An antibody Fv series against a DUF370 protein

The site on the DUF370 domain-containing protein from Bacillales posed a mixed chemical problem. Aliphatic and aromatic side chains from helix and strands offered a nonpolar surface, exposed backbone called for hydrogen-bond partners, and glutamates and lysines placed charge around both. Every structure and binding outcome described here was computed rather than measured.

Target: MFIHLGGEKIIRSSELIAIFDLSMGKSSKISKQYIAEAMKNKQIEIIGEEENKSLVLTQSKVYYSPISSMTLKKRAHQLLTN

Starting Fv: VH: EVQLQESGPSLVKPSQTLSLTCSVTGDAVESGMWSWIRKFPGNKLEYMGYIEVFDFAFYHPSLKSRISITRDTSKNQYYLQLNSVTTEDTATYYCASFSLSVWGAGTTVTVSS VL: DIVLTQSPATLSVTPGDSVSLSCRASQSVKRQLHWYQQKSHESPRLLIKYASRLVSGIPSRFSGSGSGTDFTLSINSVETEDFGMYFCQQGLSPPKTFGGGTKLEIK

This is the structural model for those sequences.
Amino acid sequence: MFIHLGGEKIIRSSELIAIFDLSMGKSSKISKQYIAEAMKNKQIEIIGEEENKSLVLTQSKVYYSPISSMTLKKRAHQLLTN
Amino acid sequence: EVQLQESGPSLVKPSQTLSLTCSVTGDAVESGMWSWIRKFPGNKLEYMGYIEVFDFAFYHPSLKSRISITRDTSKNQYYLQLNSVTTEDTATYYCASFSLSVWGAGTTVTVSS
Amino acid sequence: DIVLTQSPATLSVTPGDSVSLSCRASQSVKRQLHWYQQKSHESPRLLIKYASRLVSGIPSRFSGSGSGTDFTLSINSVETEDFGMYFCQQGLSPPKTFGGGTKLEIK
Repeated sequence: MFIHLGGEKIIRSSELIAIFDLSMGKSSKISKQYIAEAMKNKQIEIIGEEENKSLVLTQSKVYYSPISSMTLKKRAHQLLTN
Repeated sequence: EVQLQESGPSLVKPSQTLSLTCSVTGDAVESGMWSWIRKFPGNKLEYMGYIEVFDFAFYHPSLKSRISITRDTSKNQYYLQLNSVTTEDTATYYCASFSLSVWGAGTTVTVSS
Repeated sequence: DIVLTQSPATLSVTPGDSVSLSCRASQSVKRQLHWYQQKSHESPRLLIKYASRLVSGIPSRFSGSGSGTDFTLSINSVETEDFGMYFCQQGLSPPKTFGGGTKLEIK
């Protein structure tokens, strides 16, 4: 099963670890530490031709996506319930 | 309209720390992602790094051991610190938005005895 | 790091000429390739974003094309205010990188 992250980028749903909202602009100390550790030694890819709205953590890469975290979470949830 | 303005010293001695400030107007510094870029003599541009909305900073690998990018929401500013500078750090330093669509005017820093 | 190679290093033209500037990436940057102009004592100015999207306020004589690894900036009928440095920049993956530049100068 696949999730569309915007532009030409599609990932396998099994690769998805977490989705974070870039538009909120705040974070807790724990969230910062988790994101920093999870991004360690991963390449970053910036997707699409629009302002990025979400940070998508996967097993292999970190993506900046123009699709909102709410929309991506719905896509991921729909795949899990089918 | 977002505007960016660099400030800081124009002369720094070798082995010291270079500290620069970027003042942001027209947007909240905590709501965006913000970059530092430098231009060396000879017109070579180097992307130094950025700070993202979660205060995690990404740095150019060659600078990782001596660079820090931070922000202060109360002053609506973000900062560059570059430790242990050498004459090879002489450049014009720019702050810019993450997309590099908005740039400051630049500040020239000379590293010299 | 993704290396961007610009050619030629210098391009000498007469106002009214049409020119093309090349940027080649060491690996695919998809359409995440942007073009900047920098004149003496100024900061870089974004001209073209995402390979071909003209930025608001930039004259229509500027255009961009390409995807993947090969990109072109075209200037149709160069005007005297167009002389200066031109840089390509990849925005696909940090660290973002710039080409070495092309100097557009009067013949």

HC and LC mark the binder's heavy and light chains, and residues without a prefix belong to the target. Numbering is sequential along each chain shown. Each mutant was built on the best design so far, called the reference, and compared with it.

The first mutation was LC P94M in CDR-L3, where the proline rested against I44 and I46. With this change, predicted binding got better. The methionine kept the I44 packing and formed a backbone-to-backbone hydrogen bond with that residue, while the I46 contact and a bond from LC S93 to the I44 backbone were lost. Proline has no amide hydrogen, so supplying one probably allowed pairing with the target strand. This mutant became the reference.

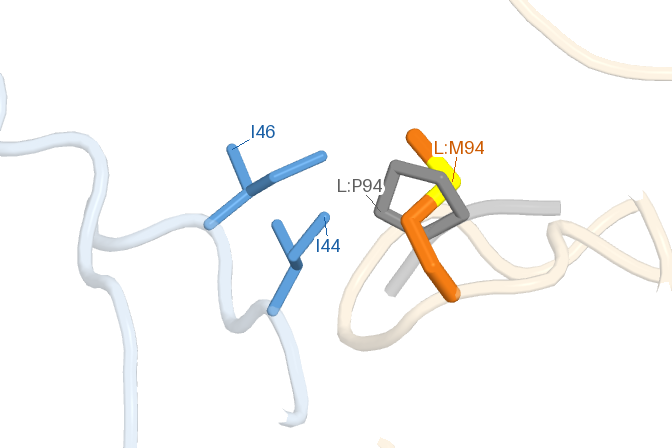
LC P94M beside I44 and I46, with the old side chain in gray, the new one in orange and target residues in blue. Here and below, any dashes link polar atoms that lie close in one sampled model; the discussion ignores those that don't recur across predictions.

LC G91R replaced a CDR-L3 glycine that only grazed I46. The mutant's affinity was estimated to be far lower than that of the reference. Arginine made only marginal contact with I46, G48 and N52. Those contacts did not explain so large a loss, though the loop may need glycine's small size or backbone freedom.

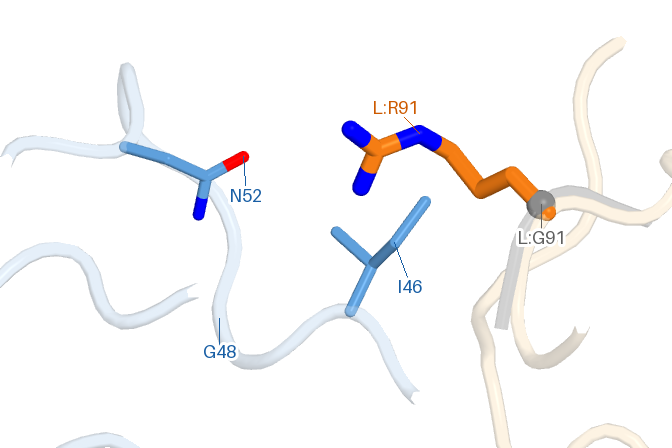
LC G91R with I46, G48 and N52.

LC L92V shortened a CDR-L3 leucine that lay against E45 and shared a backbone hydrogen bond with I46. In this binder, the mutation had essentially no predicted effect on binding. Valine gave up the E45 packing but kept the hydrogen bond, suggesting that the main chain mattered more here. The reference kept its leucine.

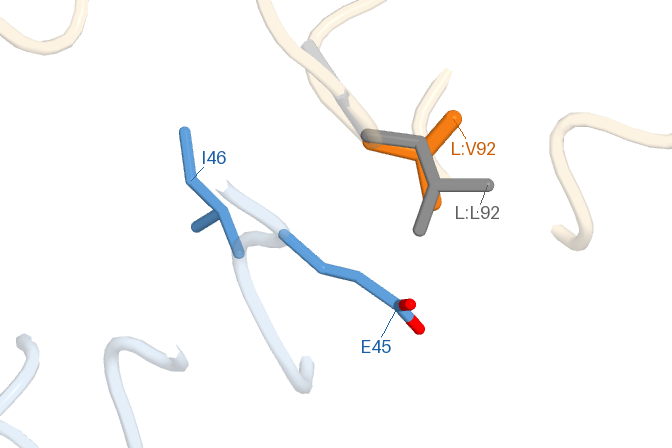
LC L92V with E45 and I46.

LC L92D put an acid in place of the same leucine, next to E45 and I46. According to the model, it probably lowered affinity. Aspartate merely brushed I44, E45 and I46, and the backbone bond was gone. Repulsion from E45 may have disturbed the pairing that valine preserved, outweighing the removal of a like-charge approach between LC K30 and K9.

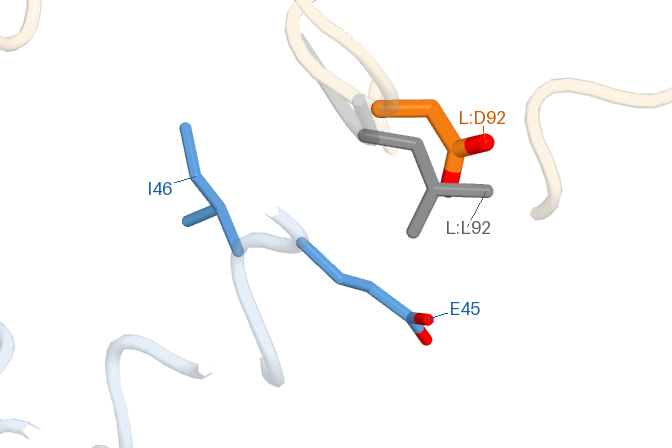
LC L92D with E45 and I46.

HC V53W enlarged a CDR-H2 valine that contacted L22 and G25. The mutant was predicted to bind about as well as the reference and was not retained. Tryptophan still packed against L22. Nearby, HC F54 traded F20 and L22 for K32 and A36, HC E52 gained a hydrogen bond to Y64, and HC Y50 lost its packing there. These gains and losses plausibly cancelled.

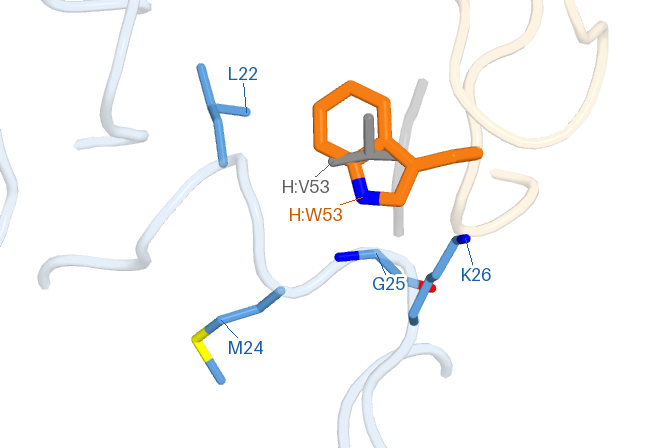
HC V53W with L22, M24, G25 and K26.

LC K30Y replaced a CDR-L1 lysine that formed a salt bridge with E45 and also sat close to K9. Here, modelled binding improved. Tyrosine settled against E8, while the salt bridge and the contact between HC V53 and G25 disappeared. Ring packing and relief of lysine-lysine repulsion apparently outweighed the lost ion pair. The reference became LC P94M/K30Y.

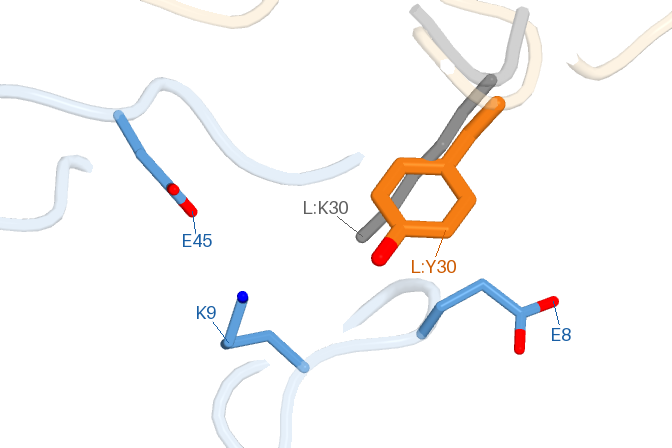
LC K30Y with E8, K9 and E45.

HC F54W altered the CDR-H2 phenylalanine nestled among F20, L22, I35 and L55. Estimated affinity stayed close to that of the reference. Tryptophan kept those partners, added D21 and G25, and hydrogen-bonded to the G25 backbone. HC V53 regained G25 and LC S93 bonded to Q43, but HC F56 lost I44. The wider footprint brought no evident advantage, and phenylalanine stayed.

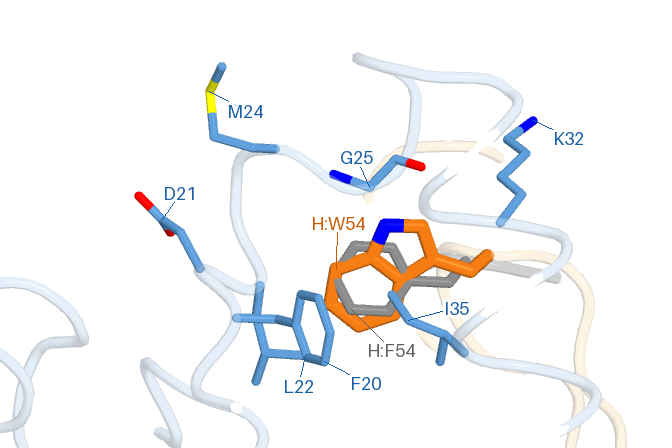
HC F54W with F20, D21, L22, M24, G25, K32 and I35.

HC F56Y added a hydroxyl to the CDR-H2 ring lying across A36, M39 and I44. Once introduced, it left predicted binding about the same. Tyrosine held A36 and M39 and exchanged I44 for K40, so either ring seemed able to cover this face of the helix. The reference was unchanged.

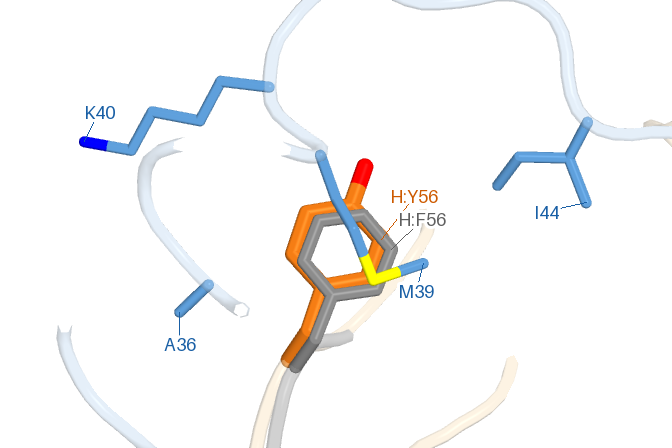
HC F56Y with A36, M39, K40 and I44.

HC M33D replaced the CDR-H1 methionine that leaned on Y64. Per the model, it probably lowered affinity sharply. The complex could not be placed reliably, so no new contacts could be assigned. A reasonable inference was that a short, charged side chain lost the packing against Y64 and was costly to strip of water.

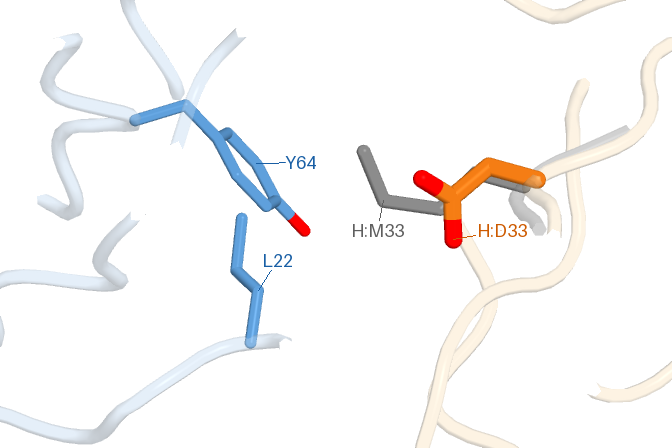
HC M33D with L22 and Y64, the mutant overlaid on the reference pose.

HC F54H put a smaller, more polar ring in place of the phenylalanine that contacted F20, L22, I35 and L55. The mutant was expected to bind about as well as the reference. Histidine kept only the I35 packing and hydrogen-bonded to the D21 backbone, while HC D55 lost its salt bridge to K32. The new bond may have offset the lost contacts. The reference kept its phenylalanine.

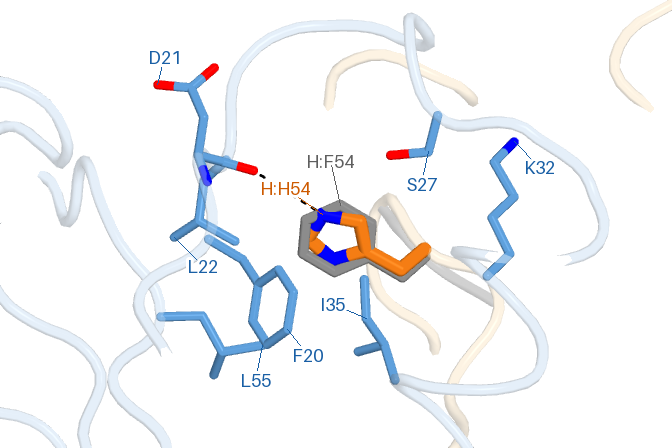
HC F54H with F20, D21, L22, S27, K32, I35 and L55.

LC Q32L changed a CDR-L1 glutamine that hydrogen-bonded to the backbone of I46 and G48. With this mutation, modelled binding got worse. Leucine packed against I46, but its side chain could make neither bond. Elsewhere, HC E52 gained contact with M39 and HC D55 lost its salt bridge to K32. Nonpolar contact was probably a poor substitute for an amide that satisfied the target's backbone.

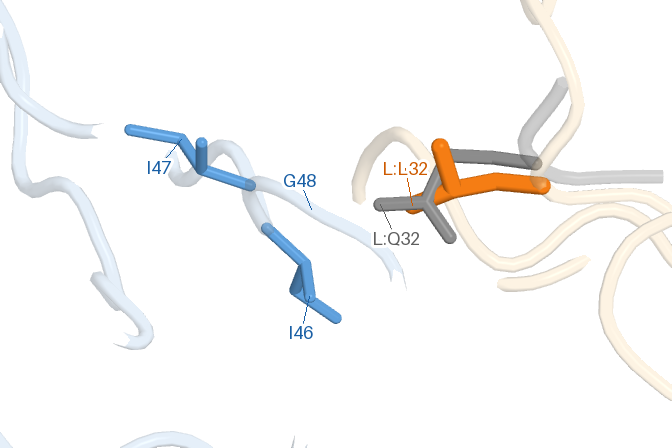
LC Q32L with I46, I47 and G48.

LC G91R was then tried on the reference carrying LC P94M/K30Y, where the glycine still only skimmed I46. In this background, estimated affinity fell far below that of the reference. The binder shifted on the target, arginine scarcely reached E51, and HC F54 lost L22. The movement suggested that a bulky, charged residue here was hard to reconcile with the original docking geometry.

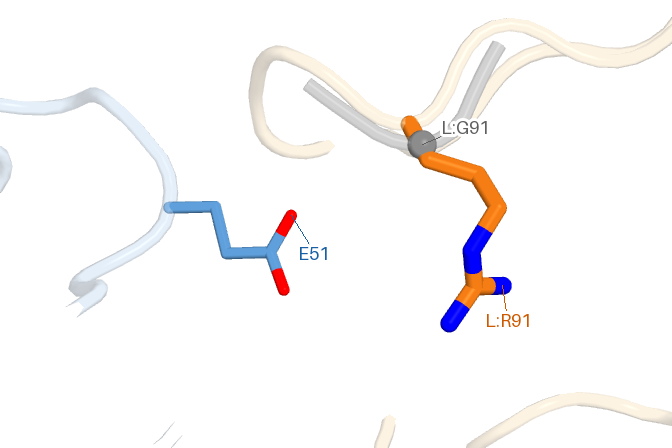
LC G91R with E51, the earlier binder overlaid on the mutant's pose.

HC F56L swapped the ring contacting A36, M39 and I44 for a branched aliphatic side chain. Introduced into this binder, it impaired predicted binding. Leucine lay against K32, I35 and A36, and HC F54 lost L22, although LC Y50 gained packing with G48 and LC S93 a hydrogen bond to Q43. Since tyrosine had given up I44 without penalty, losing the ring and its reach to M39 was the likelier cause.

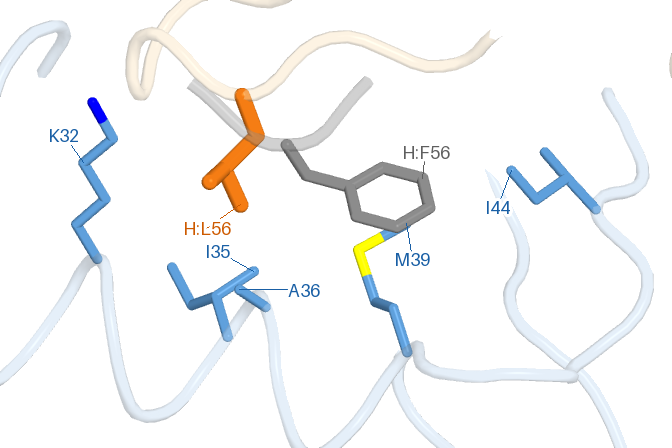
HC F56L with K32, I35, A36, M39 and I44.

LC S93T added a methyl group to a CDR-L3 serine in only glancing contact with I44 and E45. The model indicated that this probably did not alter affinity. Threonine engaged the same residues just as lightly, apparently giving the methyl little to do. Serine was kept.

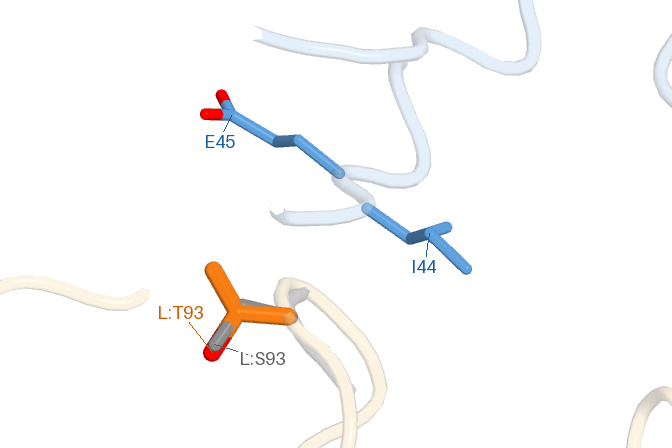
LC S93T with I44 and E45.

HC E30D shortened a CDR-H1 glutamate that had no consistent target contact. The mutant was predicted to bind about as tightly as the reference. Aspartate only grazed G25 and K26, as would fit a charge-preserving change at the rim of the interface. It was not carried forward.

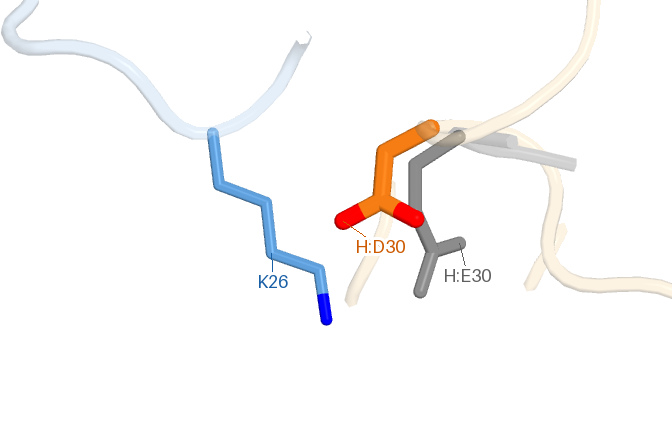
HC E30D with K26.

HC E52N replaced a CDR-H2 glutamate that lightly touched L55 and Y64. In this case, computed binding got better. Asparagine hydrogen-bonded to Y64, and HC F54 gained packing against K32 while HC D55 lost its salt bridge to that lysine. A compact neutral amide probably suited these largely nonpolar surroundings better than a carboxylate. HC E52N joined LC P94M/K30Y in the reference.

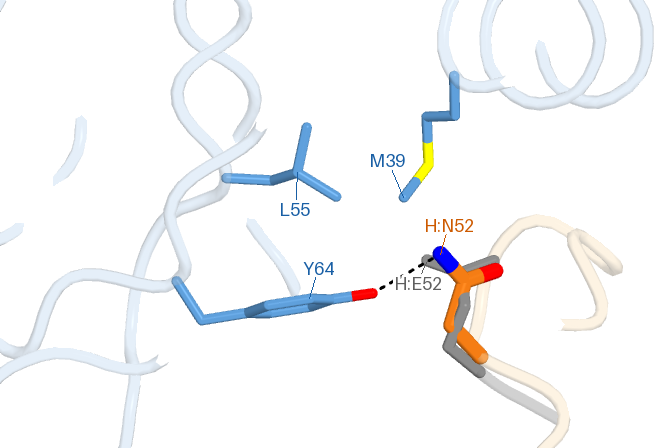
HC E52N with M39, L55 and Y64.

LC S93I placed a larger nonpolar group at the CDR-L3 serine that skirted I44 and E45. Estimated affinity was close to that of the reference. The new side chain packed against Q43, but this contact seemed too peripheral to matter, consistent with the threonine result. Serine again remained.

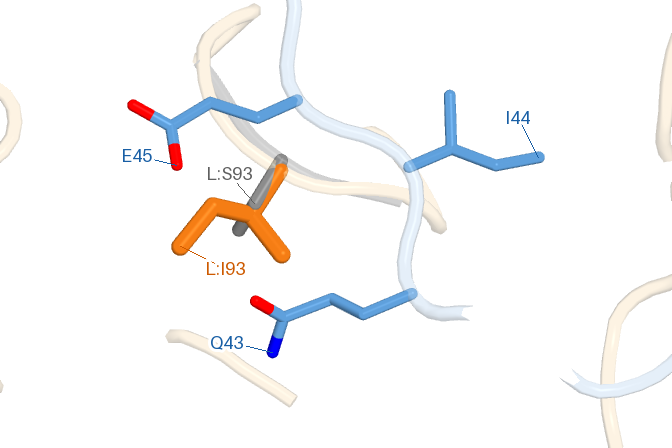
LC S93I with Q43, I44 and E45.

HC V53D introduced a charge at the CDR-H2 valine, which now rested against L22. In this binder, it weakened predicted binding. Aspartate made only faint contact with L22, G25 and K32, and HC F54 gained G25 but lost F20. Valine and tryptophan had both covered L22, so the position appeared to care more about nonpolar character than size.

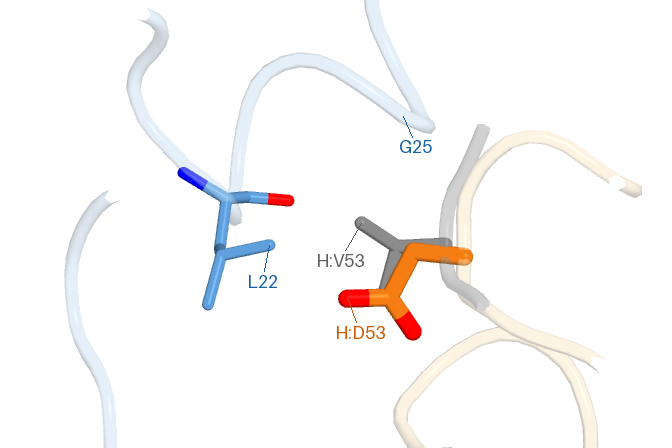
HC V53D with L22 and G25.

The best design combined HC E52N with LC P94M/K30Y. It was predicted to bind far better than the starting Fv, and its interface was modelled with confidence.

Final Fv: VH: EVQLQESGPSLVKPSQTLSLTCSVTGDAVESGMWSWIRKFPGNKLEYMGYINVFDFAFYHPSLKSRISITRDTSKNQYYLQLNSVTTEDTATYYCASFSLSVWGAGTTVTVSS VL: DIVLTQSPATLSVTPGDSVSLSCRASQSVYRQLHWYQQKSHESPRLLIKYASRLVSGIPSRFSGSGSGTDFTLSINSVETEDFGMYFCQQGLSMPKTFGGGTKLEIK

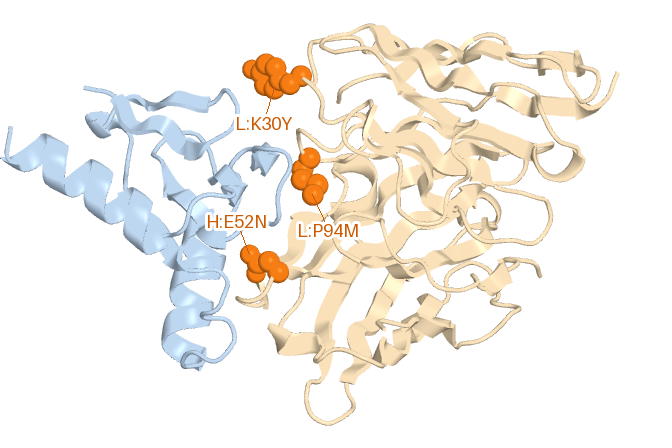
The whole final complex, with the target in pale blue, the binder in pale orange and side chains that differ from the start as orange spheres.

Taken together, the predictions favored a binder that satisfied the target's backbone from I44 to G48. That meant a free backbone NH at LC 94, as methionine supplied, an aliphatic residue at LC 92 that preserved pairing with I46, glutamine at LC 32 and glycine at LC 91. Tyrosine was preferred over lysine at LC 30, near E8 and K9. LC R31 and LC R53 formed salt bridges with E49, and LC Y50 packed beside it, though these positions were not varied.

On the heavy chain, the predictions favored methionine at HC 33 and a neutral amide at HC 52 around Y64, a nonpolar side chain at HC 53 against L22, and an aromatic ring at HC 56 over A36 and M39. HC 54 contacted the patch around I35 and accepted each ring tried. HC Y50, HC F58 and HC F98 added aromatic packing around Y64, I44 and I46 but went untested, while HC 30 and LC 93 tolerated the changes made.

The models argued against aspartate at HC 33, HC 53 or LC 92, arginine at LC 91, proline at LC 94, and leucine at LC 32 or HC 56. Extra contacts alone did not ensure higher predicted affinity, and the salt bridges to E45 and K32 could be traded away for better-matched neutral side chains.